# Fitting a nanobody to ribosomal protein uS19

A glutamate on a helix of uS19, a protein of the small ribosomal subunit, placed a negative charge beside a patch containing proline, valine, methionine and phenylalanine. This mixed surface was the site for a 117-residue nanobody.

The target sequence: MPRSVKKGPIVASHLLAKIEKQKNLKNKKVIQTWSRSSTITPIFVGHKIAVYNGREHIPVYITENMVGHKLGEFSPTRTYRGHNKKDKKMQKK

The starting nanobody: QVQLVESGGGLVQAGGSLRLSCAASGIILRRYTVAWYRQDPGKQRALVARIYIGDYTDYDDSVKGRFTISRDNAKNTVHLQMNSLKPEDTAVYYCNANNVLLKANYWGQGTQVTVSS

A model of the two together, with the target as the first chain:
């Protein structure tokens, strides 16, 4: 049975609220978010959004050709090869 | 081979309607942001309407309420329904498909729309 995936975009409400609050400002602040699953909509364009990748927030400047993609696609979690068994005791220097 | 082919242009009187189609081969349009641009001779292309991945839409103010962009994923096409046409809508209309993650950007050849007084 085919399942439709045509829902409207999923955008975290707090992220949308932050975008709306600064959309007309000259000096837009970086907006931090953990919402990797939020869809980039047209109102996001021109904002800088720091998207959590499991370790840090990666700043992403939003351009129009990113609209429709999810934020997490621009904050990759697969850049590191450090998930092997080399977890050593952390030592302060 | 990726190809975008526009159709549905032509001559129509002011107040009339046209429906433009953009049919794709070599790509699945549902995975692309698809836009209609128009261009007068000697001018830069201007955005008319855009349908994003996930089906959010955006329109130039001059066409809001008159034009509707839509997808037909079963036919791998995108349409521009153009109602209440005005002589200033006369232009060559181009289909564009873009996906930034694939680093892909394709243009069709254009279709002429002429709106007479």
């Amino acid at each position: 049975m085919p399942r439709s995936v045509k829902k409207g975009p999923i955008v975290a409400s707090h992220l949308l609220a932050k975008i709306e609050k600064q959309k007309n400002l000259k000096n837009k602040k970086v907006i931090q978010t953990w919402s990797r699953s939020s869809t980039i909509t047209p109102i996001f364009v021109g904002h800088k959004i720091a998207v959590y990748n499991g370790r840090e927030h990666i700043p992403v400047y939003i351009t129009e050709n990113m609209v429709g993609h999810k934020l997490g696609e621009f904050s990759p979690t697969r850049t590191y090869r450090g998930h092997n068994k080399k977890d050593k005791k952390m030592q302060k220097k | 081979q990726v190809q975008l082919v526009e159709s549905g242009g032509g001559l129509v009187q002011a107040g009339g309607s046209l429906r433009l189609s953009c049919a794709a081969s070599g790509i699945i349009l549902r995975r692309y942001t698809v836009a209609w641009y128009r261009q007068d001779p000697g001018k830069q292309r201007a955005l008319v309407a855009r349908i994003y991945i996930g089906d959010y839409t955006d329109y130039d103010d001059s066409v809001k309420g008159r034009f509707t962009i839509s997808r037909d994923n079963a036919k791998n096409t995108v349409h521009l329904q153009m109602n209440s046409l005005k002589p200033e809508d006369t232009a060559v209309y181009y289909c564009n498909a873009n996906n930034v993650l694939l680093k892909a950007n394709y243009w069709g050849q254009g279709t002429q729309v002429t709106v007479s007084s």

All structures and binding outcomes here were predicted by computation, and none was measured in an experiment. Residues are numbered sequentially along each chain, not by an antibody scheme.

In the starting model, the binder's Arg50 formed a salt bridge with that glutamate, Glu64, and its Thr33 hydrogen-bonded to the backbone of the target's Val67. The packing came from Tyr52, Ile53 and Tyr56 in the binder's second recognition loop, CDR2, and from Val100 and Leu101 in its third, CDR3. Each mutant was compared with its parent, the best design up to that point.

1. In this binder, arginine in place of Tyr56 reduced predicted binding. The tyrosine had rested against the target's Pro9, Thr41 and Pro42, whereas the mutant could not be placed reliably on the target. Aromatic rings pack well against prolines, and a flexible, charged chain was probably a poor substitute.

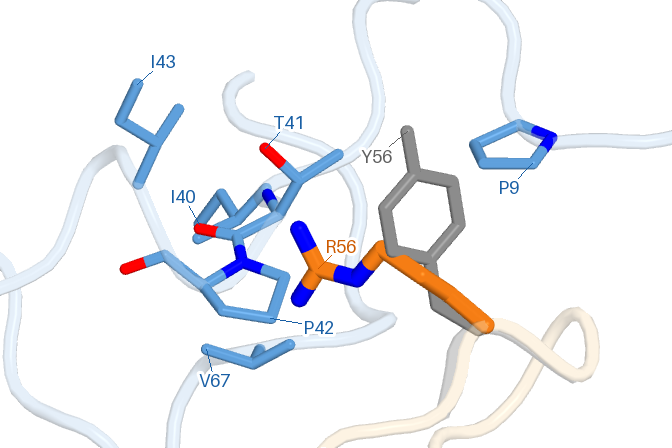
Arginine in place of Tyr56, overlaid on the parent's pose near the target's Pro9, Thr41 and Pro42, with the old side chain gray, the new one orange and target residues blue. The close-ups each come from a single predicted structure, whose polar contacts are dashed; a bond that most other predictions lack is treated as absent in the text.

2. The mutant with serine in place of Tyr56 was also predicted to bind less strongly. It had no dependable pose, plausibly because serine was too short to cover the target's Pro9, Thr41 and Pro42 as the ring had.

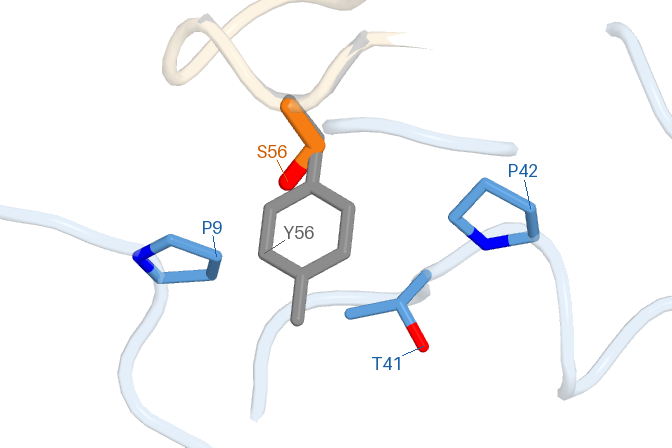
Serine in place of Tyr56, overlaid on the parent's pose beside the target's Pro9, Thr41 and Pro42.

3. With tyrosine in place of Arg50, the nanobody was expected to hold the target more loosely. A neutral ring could not reproduce arginine's salt bridge to the target's Glu64, which may explain why the mutant's position became uncertain.

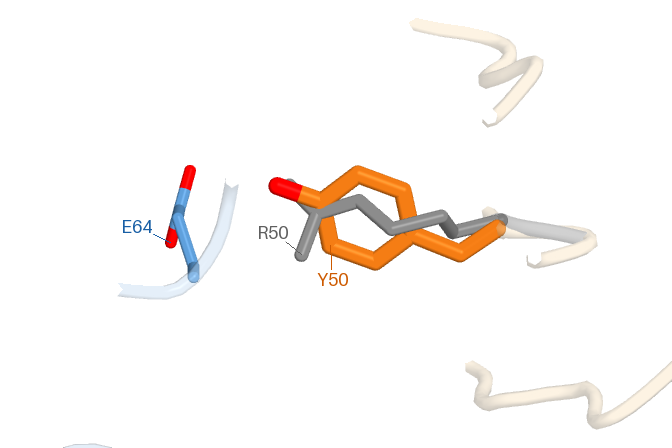
Tyrosine in place of Arg50, overlaid on the parent's pose with the target's Glu64.

4. Computed binding with leucine in place of Tyr52 was weaker. The tyrosine had lain against the target's Pro42 and Val67, and no convincing arrangement emerged without it. Hydrophobic character alone apparently did not make up for the flat ring and its hydroxyl.

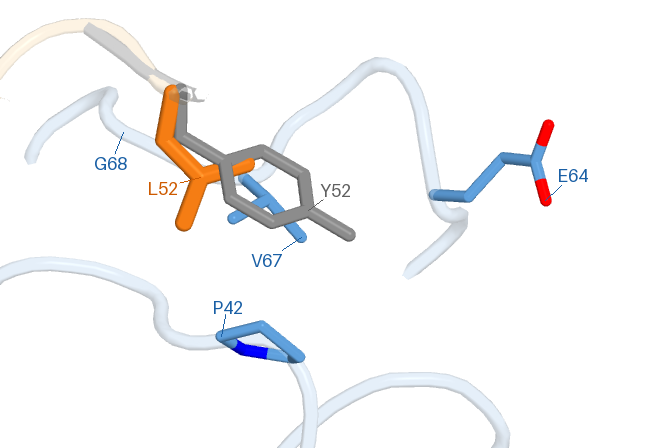
Leucine in place of Tyr52, overlaid on the parent's pose among the target's Pro42, Glu64, Val67 and Gly68.

5. With phenylalanine in place of Ile53, modelled affinity was lower than the parent's. Isoleucine had fitted against the target's loop at Gly68 and His69, while the mutant's placement was unreliable. The larger, rigid ring may have been hard to accommodate so close to the target's backbone.

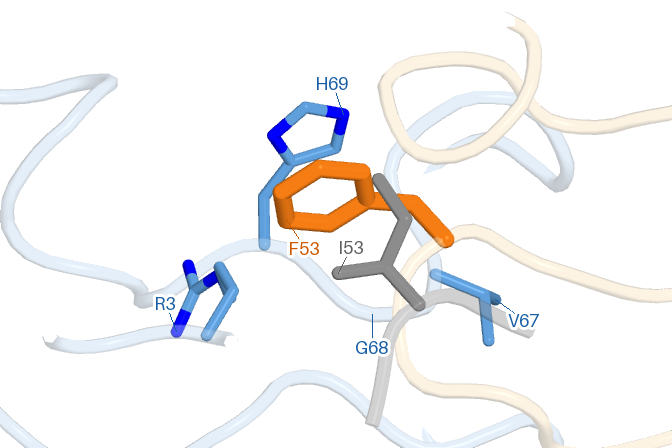
Phenylalanine in place of Ile53, with the target's Arg3, Val67, Gly68 and His69.

6. In this binder, glutamine in place of Asn99 made little difference to predicted binding. This CDR3 residue only grazed the target's His69, and the longer amide did the same. The starting design remained the parent.

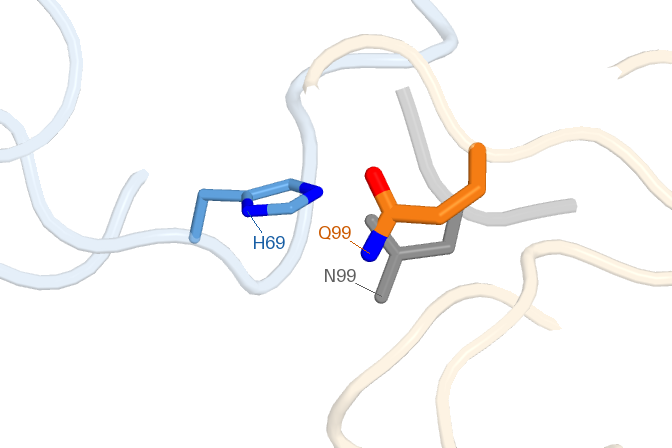
Glutamine in place of Asn99, beside the target's His69.

7. The mutant with lysine in place of Asp58 was predicted to bind more strongly. The CDR2 aspartate had only brushed the target's Pro42, but lysine formed a salt bridge with the target's Glu64, and the binder's Tyr52 gained a hydrogen bond to the same glutamate. Exchanging a negative charge for a longer, positive side chain probably suited this acidic spot. This mutant became the parent.

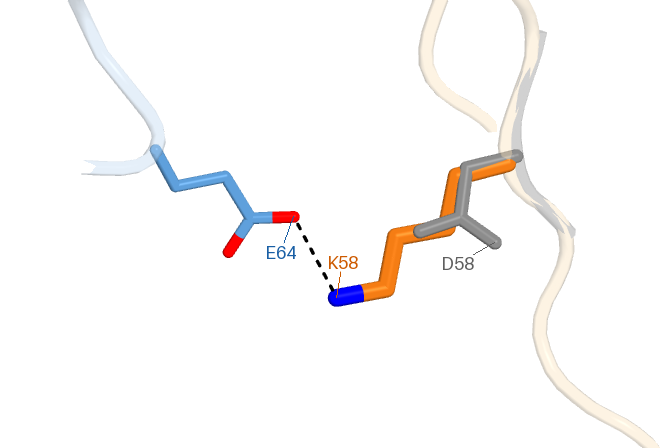
Lysine in place of Asp58 near the target's Glu64, with the earlier binder overlaid on the new pose.

8. With proline in place of Leu101, the predicted hold on the target was looser. Leucine had touched the target's His69, Glu73 and Phe74, and proline lost the contact with Glu73. Its shorter reach or its constraint on the CDR3 backbone may have outweighed the packing that the binder's Lys58 gained against Glu64.

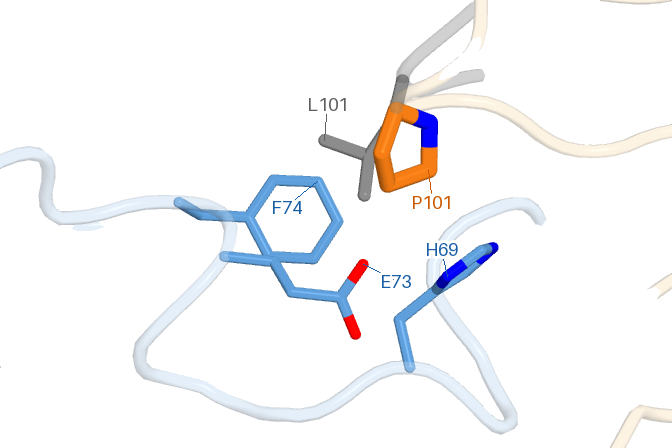
Proline in place of Leu101, with the target's His69, Glu73 and Phe74.

9. Computed binding with arginine in place of Lys103 was about the same. Neither side chain made a lasting contact with the target from this CDR3 position, and the charge was unchanged. Lysine stayed.

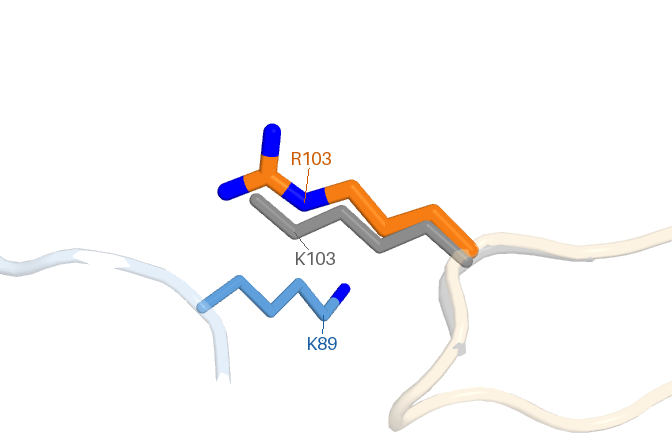
Arginine in place of Lys103, with the target's Lys89 and the earlier binder overlaid on the new pose.

10. With tyrosine in place of Val100, modelled affinity was close to the parent's. The ring kept valine's contacts with the target's Asn65, Met66 and Phe74 but lost His69, while the binder's Tyr52 regained contact with the target's Pro42. The position seemed to have room for extra bulk without rewarding it, and valine was retained.

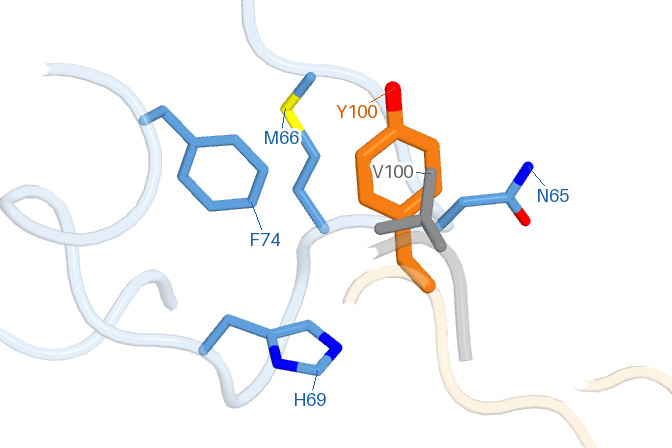
Tyrosine in place of Val100, with the target's Asn65, Met66, His69 and Phe74.

11. In this binder, serine in place of Val100 sharply reduced predicted binding. Valine had nestled among the target's Asn65, Met66, His69 and Phe74, but the mutant had no trustworthy pose. Since tyrosine had been tolerated, the likely need was for enough nonpolar surface to cover the methionine and phenylalanine.

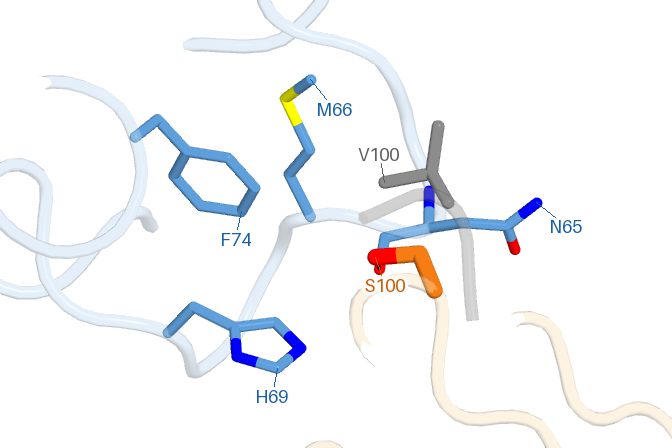
Serine in place of Val100, with the target's Asn65, Met66, His69 and Phe74.

12. The mutant with valine in place of Ile53 was predicted to bind about as strongly as the parent. The shorter side chain still met the target's Gly68 but no longer reached His69, suggesting that this particular histidine contact was dispensable. Isoleucine stayed.

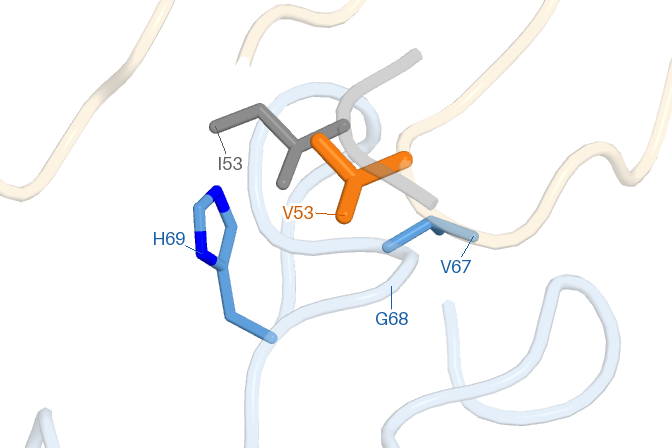
Valine in place of Ile53, with the target's Val67, Gly68 and His69.

13. With serine in place of Ile53, the nanobody was expected to bind more loosely. Like valine, serine kept the target's Gly68 and lost His69, so the contacts alone did not explain the difference. Taken with the phenylalanine mutant, this suggested a preference for a compact, branched, nonpolar side chain.

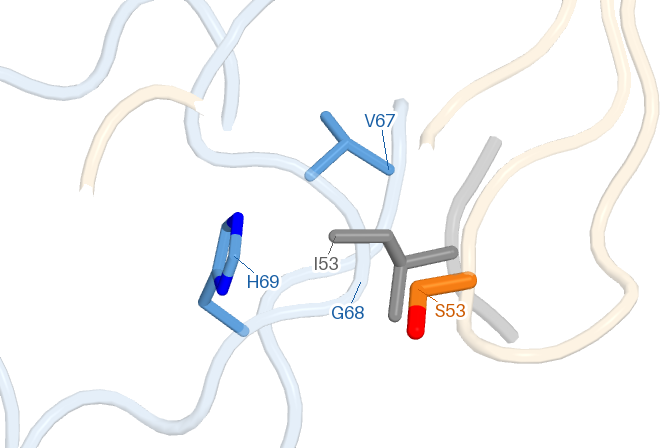
Serine in place of Ile53, with the target's Val67, Gly68 and His69.

14. Computed binding with serine in place of Tyr56, now in the parent carrying Lys58, was about the same. Serine touched the target's Pro42 but gave up Pro9 and Thr41, and the binder's Tyr52 also came against Pro42. The same replacement had hurt the starting design, so the added bonds to Glu64 may have made the ring easier to spare. Serine was not carried forward.

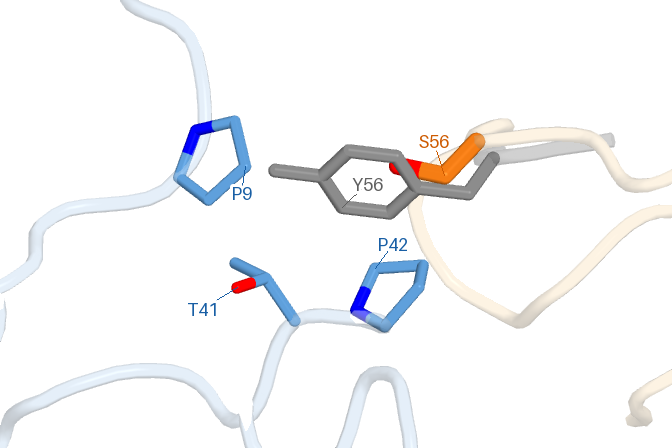
Serine in place of Tyr56, with the target's Pro9, Thr41 and Pro42.

15. With valine in place of Tyr52, modelled affinity was far lower than the parent's. The tyrosine had hydrogen-bonded to the target's Glu64 and leaned on both Glu64 and Val67, whereas the mutant could not be positioned with confidence. Valine probably lacked both the reach and the hydroxyl for that role.

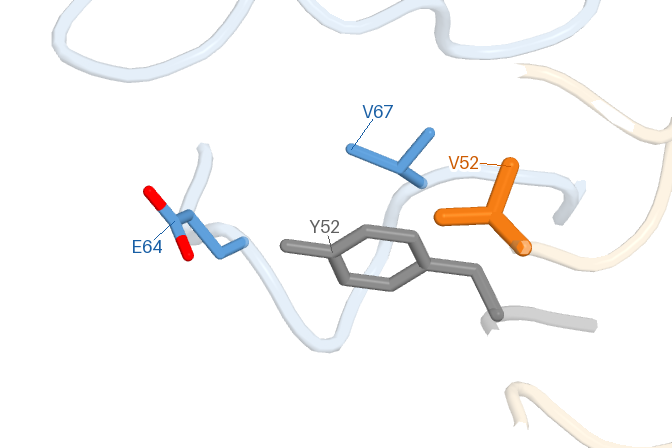
Valine in place of Tyr52, with the target's Glu64 and Val67.

16. In this binder, tryptophan in place of Tyr56 boosted predicted binding. It preserved the contacts with the target's Pro9, Thr41 and Pro42 and extended them to Thr39 and Val67. The broader ring system probably covered this uncharged patch more fully, and the replacement was kept.

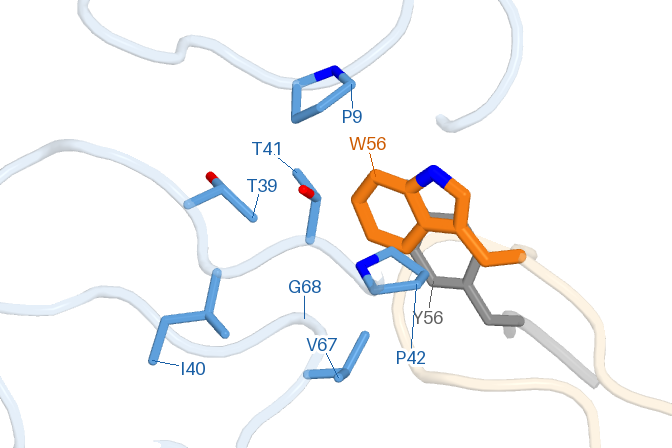
Tryptophan in place of Tyr56, with target residues including Pro9, Thr39, Thr41, Pro42 and Val67.

The best design combined lysine in place of Asp58 with tryptophan in place of Tyr56. Its predicted binding was far better than the starting nanobody's, although confidence in the modelled interface was only moderate.

The final sequence: QVQLVESGGGLVQAGGSLRLSCAASGIILRRYTVAWYRQDPGKQRALVARIYIGDWTKYDDSVKGRFTISRDNAKNTVHLQMNSLKPEDTAVYYCNANNVLLKANYWGQGTQVTVSS

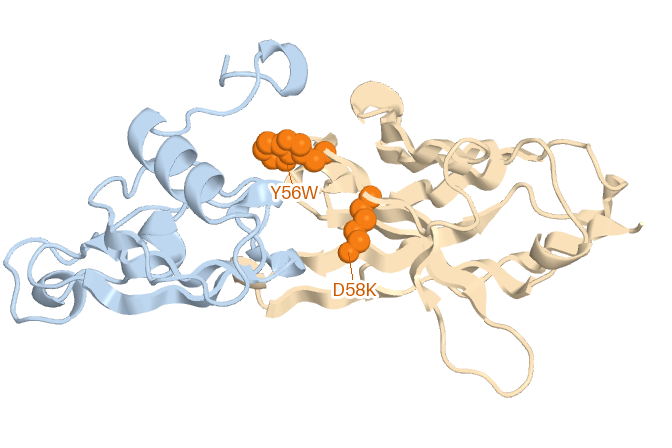
The whole final complex, with the target pale blue, the binder pale orange and the side chains that differ from the start as orange spheres.

For this target, the predictions favored surrounding Glu64 with positive charges at binder positions 50 and 58 and a hydrogen-bonding tyrosine at 52. They favored a broad aromatic ring at 56, over the target's Pro9 and Pro42, and isoleucine or valine at 53, against its Gly68. The binder's Asp55 also touched the target's Val5 in the final model, but was never varied. In CDR3, the target's surface around Met66 and Phe74 suited valine or tyrosine at 100 and leucine at 101, while conservative replacements at 99 and 103 changed little.

The predictions argued most strongly against valine at binder position 52 and serine at 100. They also disfavored tyrosine at 50, leucine at 52, phenylalanine or serine at 53, and proline at 101. Arginine and serine at 56 both set the starting design back, and although serine was tolerated once Lys58 was present, tryptophan was the favored choice.